A surface that mixes hydrocarbon with amides and acids poses a double problem: a binder has to cover the greasy parts while compensating the polar groups for the water they lose. A largely helical site on a TerB family tellurite resistance protein from Bacteroides presented that problem to a nanobody. All structures and binding outcomes here were computed, with designs judged by a modelled interface score rather than by experiment.

Target sequence: MATDYSRLMNIINSEKERSRRMMSSLRVEDKIAILQLVCQLRLSADGSMVEERDNCVVDYVLKELGYDTNSDSGAIAGNILWNQATEANPFKAFQIVSELNRDVKNEVRVILLQICKMGGNFMNRVNIAQQIFQRTNIEYYPL

Starting nanobody: EVQLVESGGGLVQAGGSLRLSCVASGIDVGKYIFAWYRQPPGNERDWVATILAFKKTYADSVKGRFTVSRDNAKNTLYLQMNSLEPEDTATYYCWDRINKIWGQGTLVTVSS

Folding the sequences together gives this model.
């Protein structure tokens, strides 16, 4: 029983590591485009506790893209990328992501749907995510 | 041109609280990396806290007592200092990590 659980967890962790390696190897402009999609899934207009959730989302995505935001250099690089993403053209971001390979697009879908689950307003966020999937030709599967 | 102006320093009794401000011009405090440093009398500047667009970090010596924040409408950074101790006596500086710009500093004196 514990051995079966450990084997399942090893498989899950191996797939996560493979996905993170794939995403980390993307070009900087691809990462900026993906982060721009995250900007569109905005988590809040409320303020206090909501700001902390927004920070957790951005930190999560930057780590999935290969930035060790706990280190000084990774935090600086991640901050620069995030600033560029907030200023990026959303239609150019749709075009860039739509041209990514299928495995990368599948991981983008997983990331964006995970973000939808990370706070309140789930249905509103799913609606925004569906528009993103349509514009980027990402197949949408309900979780 | 980027400028940073600190204020809010002064004399405070141990256990007290003080809020420092750093008004920025020429840069958007909501988007860039800023830090608070302090220089105790006769010592080097020590890192206190950093605020990024997506993260806040603190030196162990101030964690739980100090809080960094920003007000984007006023383009201002804050350092809320609670439970102050005499060892917190220093000149406090805000720092723009990207442009390498220091403010002029504001003196905080914590009396016993």
């Amino acid at each position: 029983m514990a051995t079966d659980y450990s084997r399942l967890m090893n498989i899950i962790n191996s797939e996560k590591e493979r996905s993170r390696r794939m995403m980390s190897s993307l070009r900087v402009e691809d990462k900026i485009a993906i982060l721009q999609l995250v900007c569109q899934l905005r988590l809040s207009a409320d303020g206090s506790m909501v700001e902390e959730r927004d920070n957790c989302v951005v930190d999560y995505v930057l780590k999935e893209l290969g930035y060790d935001t706990n280190s000084d250099s990774g935090a600086i690089a991640g901050n620069i990328l995030w600033n560029q993403a907030t200023e990026a053209n959303p239609f150019k971001a749709f075009q860039i992501v739509s041209e990514l390979n299928r495995d990368v697009k599948n991981e983008v879908r997983v990331i964006l749907l995970q973000i939808c689950k990370m706070g309140g307003n789930f249905m509103n966020r799913v609606n925004i995510a569906q528009q993103i999937f349509q514009r980027t030709n990402i197949e949408y599967y309900p979780l | 041109e980027v400028q940073l102006v600190e204020s809010g320093g002064g004399l405070v009794q141990a256990g007290g609280s003080l809020r420092l401000s750093c008004v920025a011009s020429g840069i958007d405090v909501g988007k860039y990396i800023f830090a608070w440093y302090r220089q105790p009398p006769g010592n080097e500047r020590d890192w206190v806290a950093t605020i990024l667009a997506f993260k806040k970090t603190y030196a162990d010596s101030v964690k739980g007592r100090f809080t960094v924040s920003r007000d984007n409408a006023k383009n201002t950074l804050y350092l809320q200092m609670n439970s102050l101790e005499p060892e917190d006596t220093a000149t406090y500086y805000c720092w723009d990590r990207i442009n390498k710009i220091w403010g002029q500093g504001t003196l905080v004196t914590v009396s016993s």

Numbering runs sequentially along each chain, not by an antibody scheme. At the start, the nanobody's CDR1 lay against target I76, N79, N83 and E87. CDR2 reached from target N79 across V58 and L62 to the loop bearing T69 and N70, while CDR3 met target D72 and I76. Each mutant was compared with the parent, the best design up to that point.

The first mutant, K31L with K55N, was inferior by the score. In the parent, CDR1's K31 formed a salt bridge with target E87, and CDR2's K55 hydrogen-bonded to target N70 and the backbone of T69. The mutant could not be placed reliably. Removing positive charge beside an acidic surface was a plausible cause, but neither swap could be blamed separately.

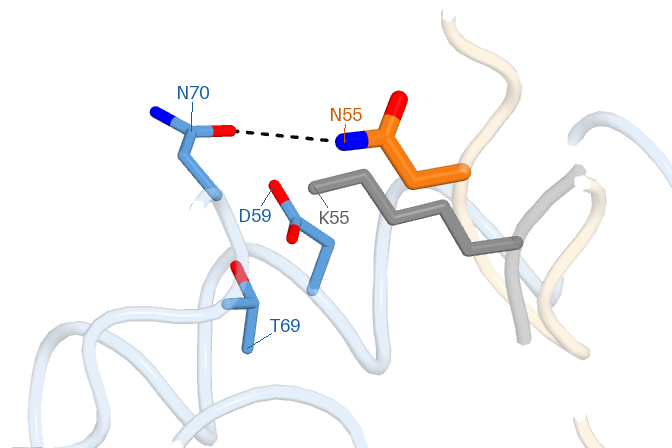
K55N near target D59, T69 and N70, with the old side chain gray, the new one orange and target residues blue. These views use one predicted model apiece and draw its polar contacts as dashes; the text goes by what most predictions agree on, which may be fewer bonds.

G30K, in CDR1, was predicted to strengthen binding. The glycine had made no lasting contact, whereas the lysine lay against target N83, hydrogen-bonded to it through the backbone and paired with E87. Its neighbor K31 gave up those same polar bonds, and K55 lost target N70 but met target N55. The salt bridge had thus changed hands, perhaps to a better-placed lysine. This mutant became the parent.

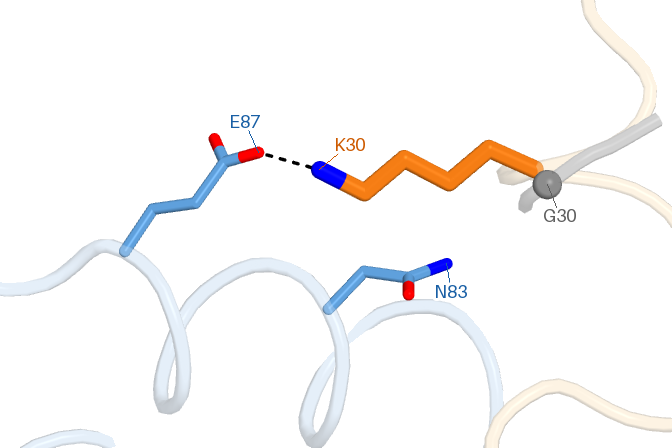
G30K beside target N83 and E87, with the old binder laid onto the new pose.

Combining I33Y with R97N gave an inferior score. I33, in CDR1, had nestled against target A75, I76 and N79, and R97, in CDR3, had formed a salt bridge with target D72. No dependable pose emerged. A bulky ring may have crowded the helix, or a short neutral amide may have failed the aspartate.

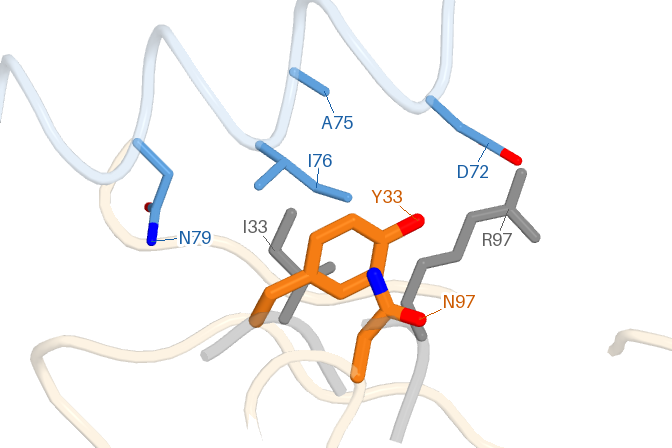
I33Y and R97N with target D72, A75, I76 and N79.

A53T, in CDR2, was predicted to weaken binding. Threonine kept the alanine's backbone bond to target N79, added hydrogen bonds to N79 and N83, and touched W82. However, K30 ceded its bonds with target N83 and E87 back to K31, which lost its backbone bond to N79. The branched side chain apparently won local contacts at the expense of CDR1's arrangement.

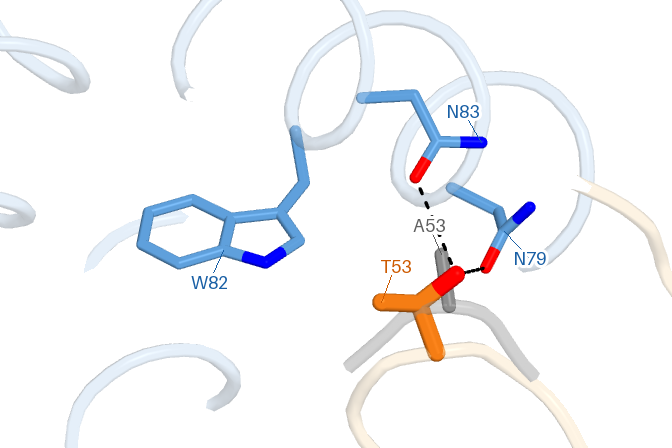
A53T among target N79, W82 and N83.

The mutant carrying Y32H and I98N was superior by the score, and both swaps were kept. Position 32, in CDR1, only grazed target N79 with either side chain. In CDR3, asparagine made lighter contact with target I76 than isoleucine had, and F54 also lost its contact with target G78. These contacts did not explain the gain.

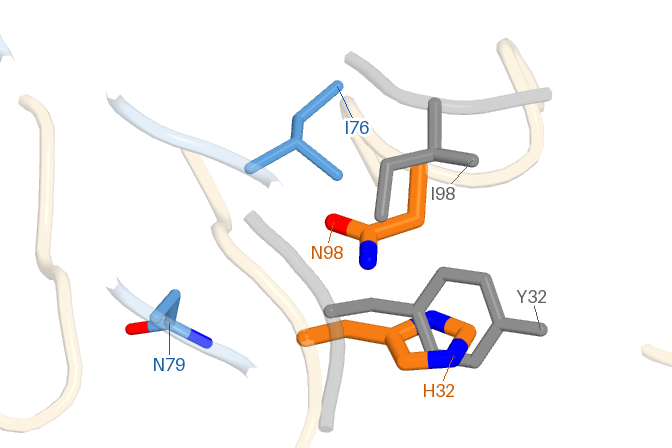
Y32H and I98N near target I76 and N79.

With F54P, predicted binding weakened sharply. The phenylalanine, in CDR2, had rested against target V58, L62, T69 and W82, with a backbone hydrogen bond to R42. Proline retained only V58 and W82, and new contacts from the nanobody's Y58 and R70 to target E51 and N83, respectively, did not compensate. Its small ring probably left the hydrophobic patch underfilled, and it may also have strained the loop.

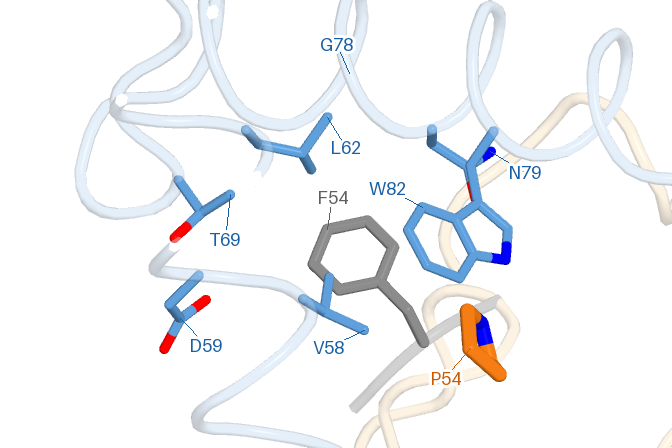
F54P with target V58, L62, T69 and W82 among the surrounding residues.

K31D together with N99T proved superior by the score and supplied the next parent. Aspartate preserved the lysine's backbone bond to target N79, while position 99, in CDR3, had no consistent target contact before or after. The contacts offered no reason for the improvement, though evidently this parent could do without a positive charge at 31.

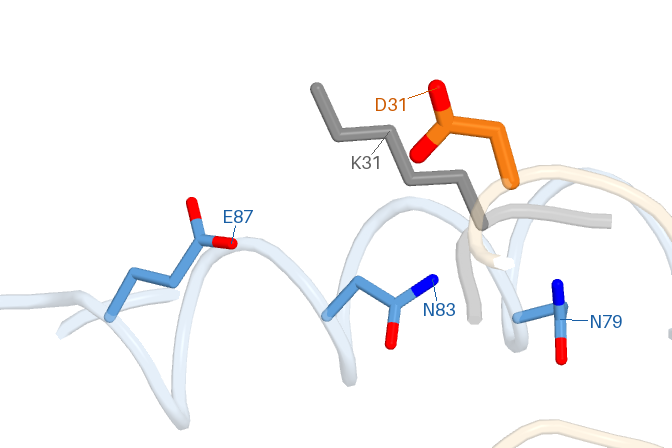
K31D near target N79, N83 and E87.

Pairing I33N with L52T was predicted to weaken binding greatly, and the complex no longer had a convincing pose. I33 had covered target A75, I76 and N79, whereas L52, in CDR2, had only brushed N79. Replacing the better-engaged hydrophobe with an amide was the likelier cause, although the two swaps were not separated.

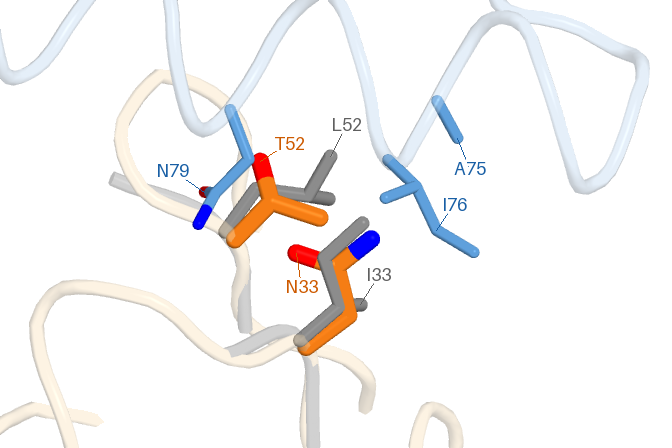
I33N and L52T with target A75, I76 and N79.

F54R was far inferior by the score. The phenyl ring's contacts with target V58, L62, T69 and W82 gave way to an uncertain pose. Arginine is large, but size was evidently insufficient: its charged end would be costly to bury in a hydrophobic patch, especially near target R42.

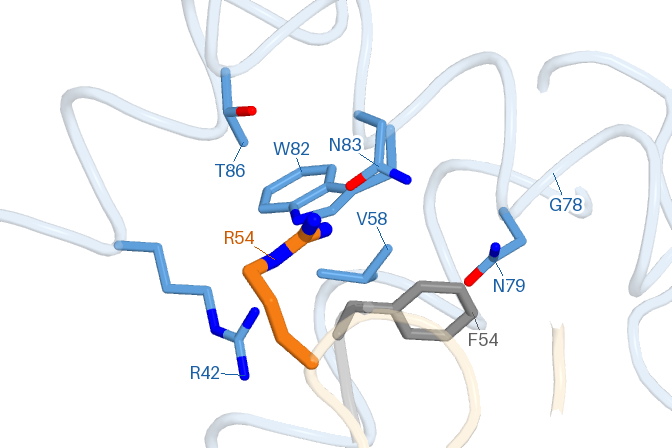
F54R laid onto the earlier design's pose, with target R42, V58 and W82 among the residues drawn.

For F54Y, the prediction was stronger binding. Tyrosine kept the packing against target V58, L62 and W82, exchanged contact with T69 for packing and a hydrogen bond with D59, and made a backbone bond to R42. Nearby, L52 settled against target N79, and K55 stopped packing against D59. The phenol seemed to suit both sides of the site's chemistry, offering a ring to the hydrophobes and a hydroxyl to the acid. This swap was carried forward.

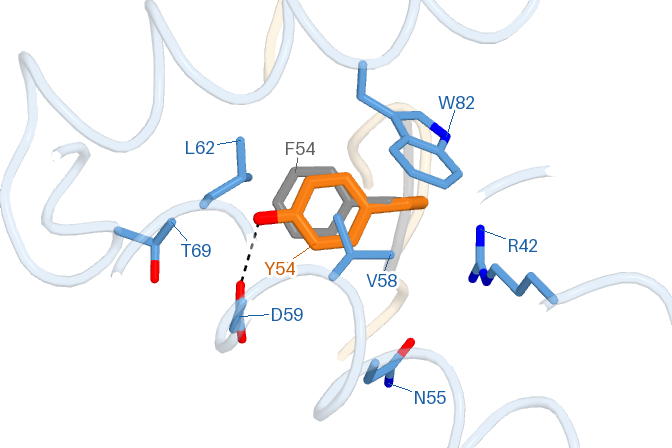
F54Y among target R42, V58, D59, L62 and W82.

A53S left the score essentially unchanged, so the parent kept alanine. Serine preserved the backbone bond to target N79 and added another hydrogen bond to that residue, which may only have repaid the cost of taking its hydroxyl out of water. Unlike threonine, it left CDR1's contacts intact, suggesting that the branching methyl group had been the earlier difficulty.

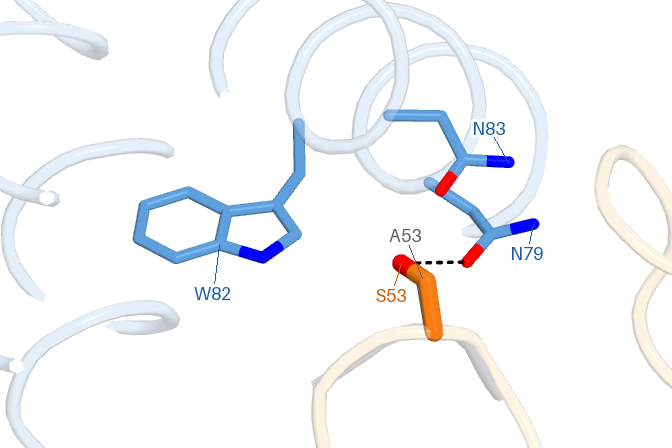
A53S beside target N79, W82 and N83.

D31Y made no appreciable difference to predicted binding and was not adopted. Tyrosine retained the aspartate's backbone bond to target N79, lay against N83 and hydrogen-bonded to E87. That such different side chains performed alike suggested that this position contributed mainly through its backbone.

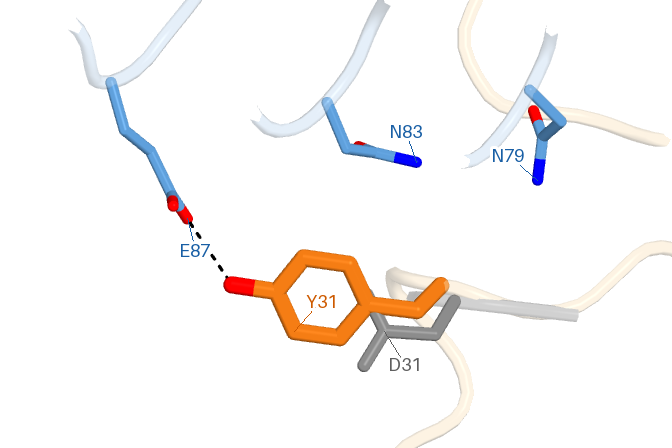
D31Y beside target N79, N83 and E87.

The score for D31L with R97S was markedly inferior. Leucine maintained the backbone bond to target N79 and added contact with N83. Serine lost the arginine's packing and salt bridge with target D72 and merely skimmed I76, while the nanobody's K56 came against target E51. Given the tolerance seen at 31, the lost ion pair was the more probable cause.

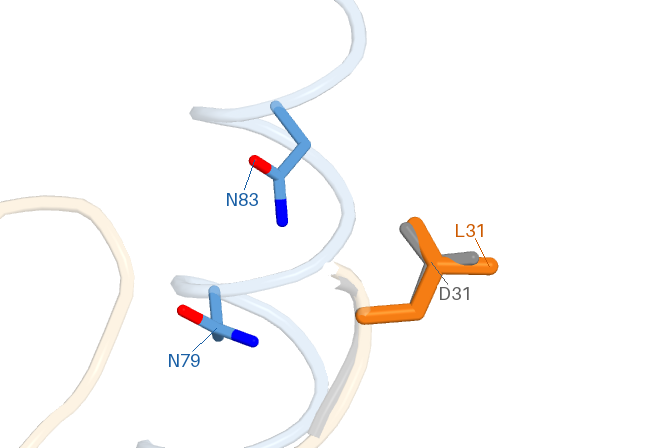
D31L near target N79 and N83.

H32L combined with Y54T was predicted to bind much more weakly, with no trustworthy pose. H32 had scarcely reached target N79, but Y54 had engaged R42, V58, D59, L62 and W82. Threonine's hydroxyl comes without the ring's reach or breadth, so suspicion fell on position 54, in keeping with the proline and arginine mutants. An effect of H32L on its loop remained possible.

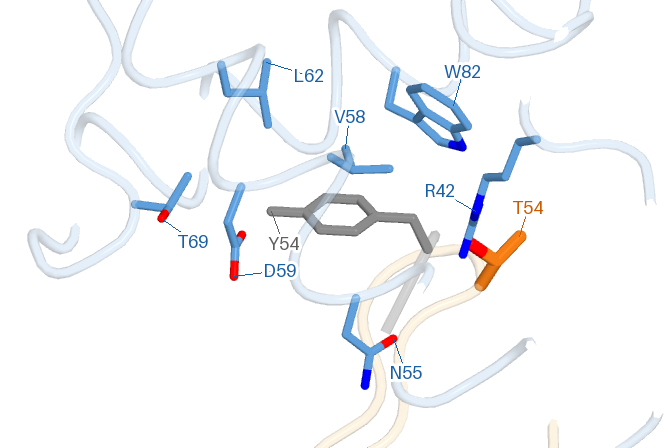
Y54T laid onto the earlier design's pose, with target R42, V58, D59, L62 and W82.

K30L with R97H was substantially inferior by the score. Leucine kept the backbone bond to target N83 and packed against it, but could not pair with E87. Histidine touched target D72 and I76 without the arginine's salt bridge, and K56 again met target E51. Packing apparently could not stand in for charge pairing, though the share of each swap was unresolved.

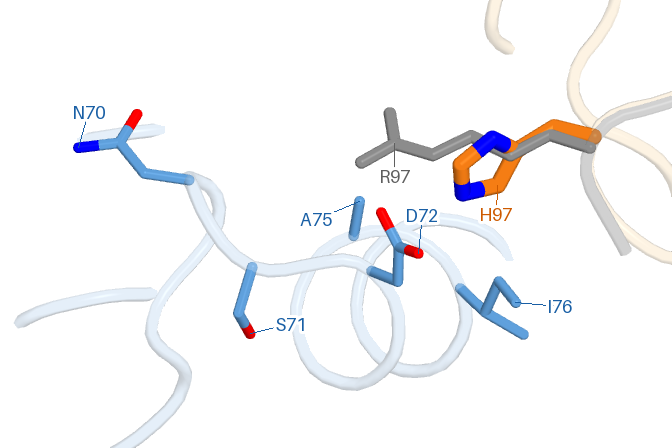
R97H near target D72, A75 and I76.

The best design overall was therefore the F54Y mutant, which also carried G30K, K31D, Y32H, I98N and N99T. It was far superior to the starting nanobody by the score, and its interface was modelled with confidence.

Final nanobody: EVQLVESGGGLVQAGGSLRLSCVASGIDVKDHIFAWYRQPPGNERDWVATILAYKKTYADSVKGRFTVSRDNAKNTLYLQMNSLEPEDTATYYCWDRNTKIWGQGTLVTVSS

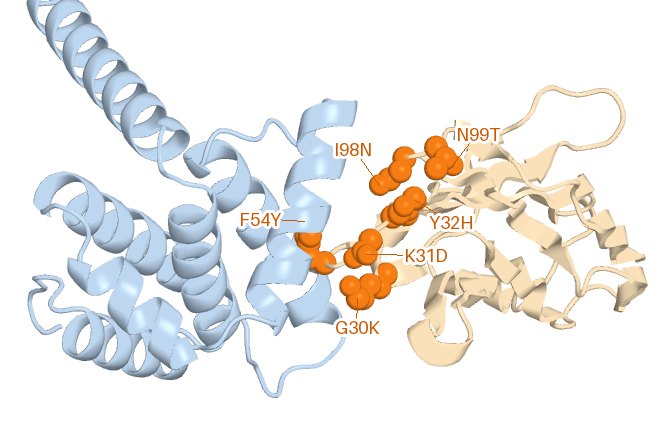
The final complex, with the target pale blue, the binder pale orange and side chains that differ from the start as orange spheres.

The predictions favored an aromatic ring at nanobody position 54 against target V58, L62 and W82, preferably a tyrosine that could also hydrogen-bond to D59. Around it they favored positive side chains facing the target's acids: K30 at E87, K55 at D59, and R97 and K100 at D72. Between these, I33 supplied a compact hydrophobe against target A75 and I76, while the backbones of positions 31 and 53 held target N79. Position 53 was best kept small and unbranched, whereas 31 accepted quite different side chains.

The clearest things to avoid were proline or arginine at 54 and threonine at 53. Replacing I33 or R97 also consistently accompanied weaker predicted binding, though only in double mutants. Extra hydrogen bonds did not suffice on their own: the modelled site favored polar contacts that preserved the aromatic packing and the surrounding salt bridges.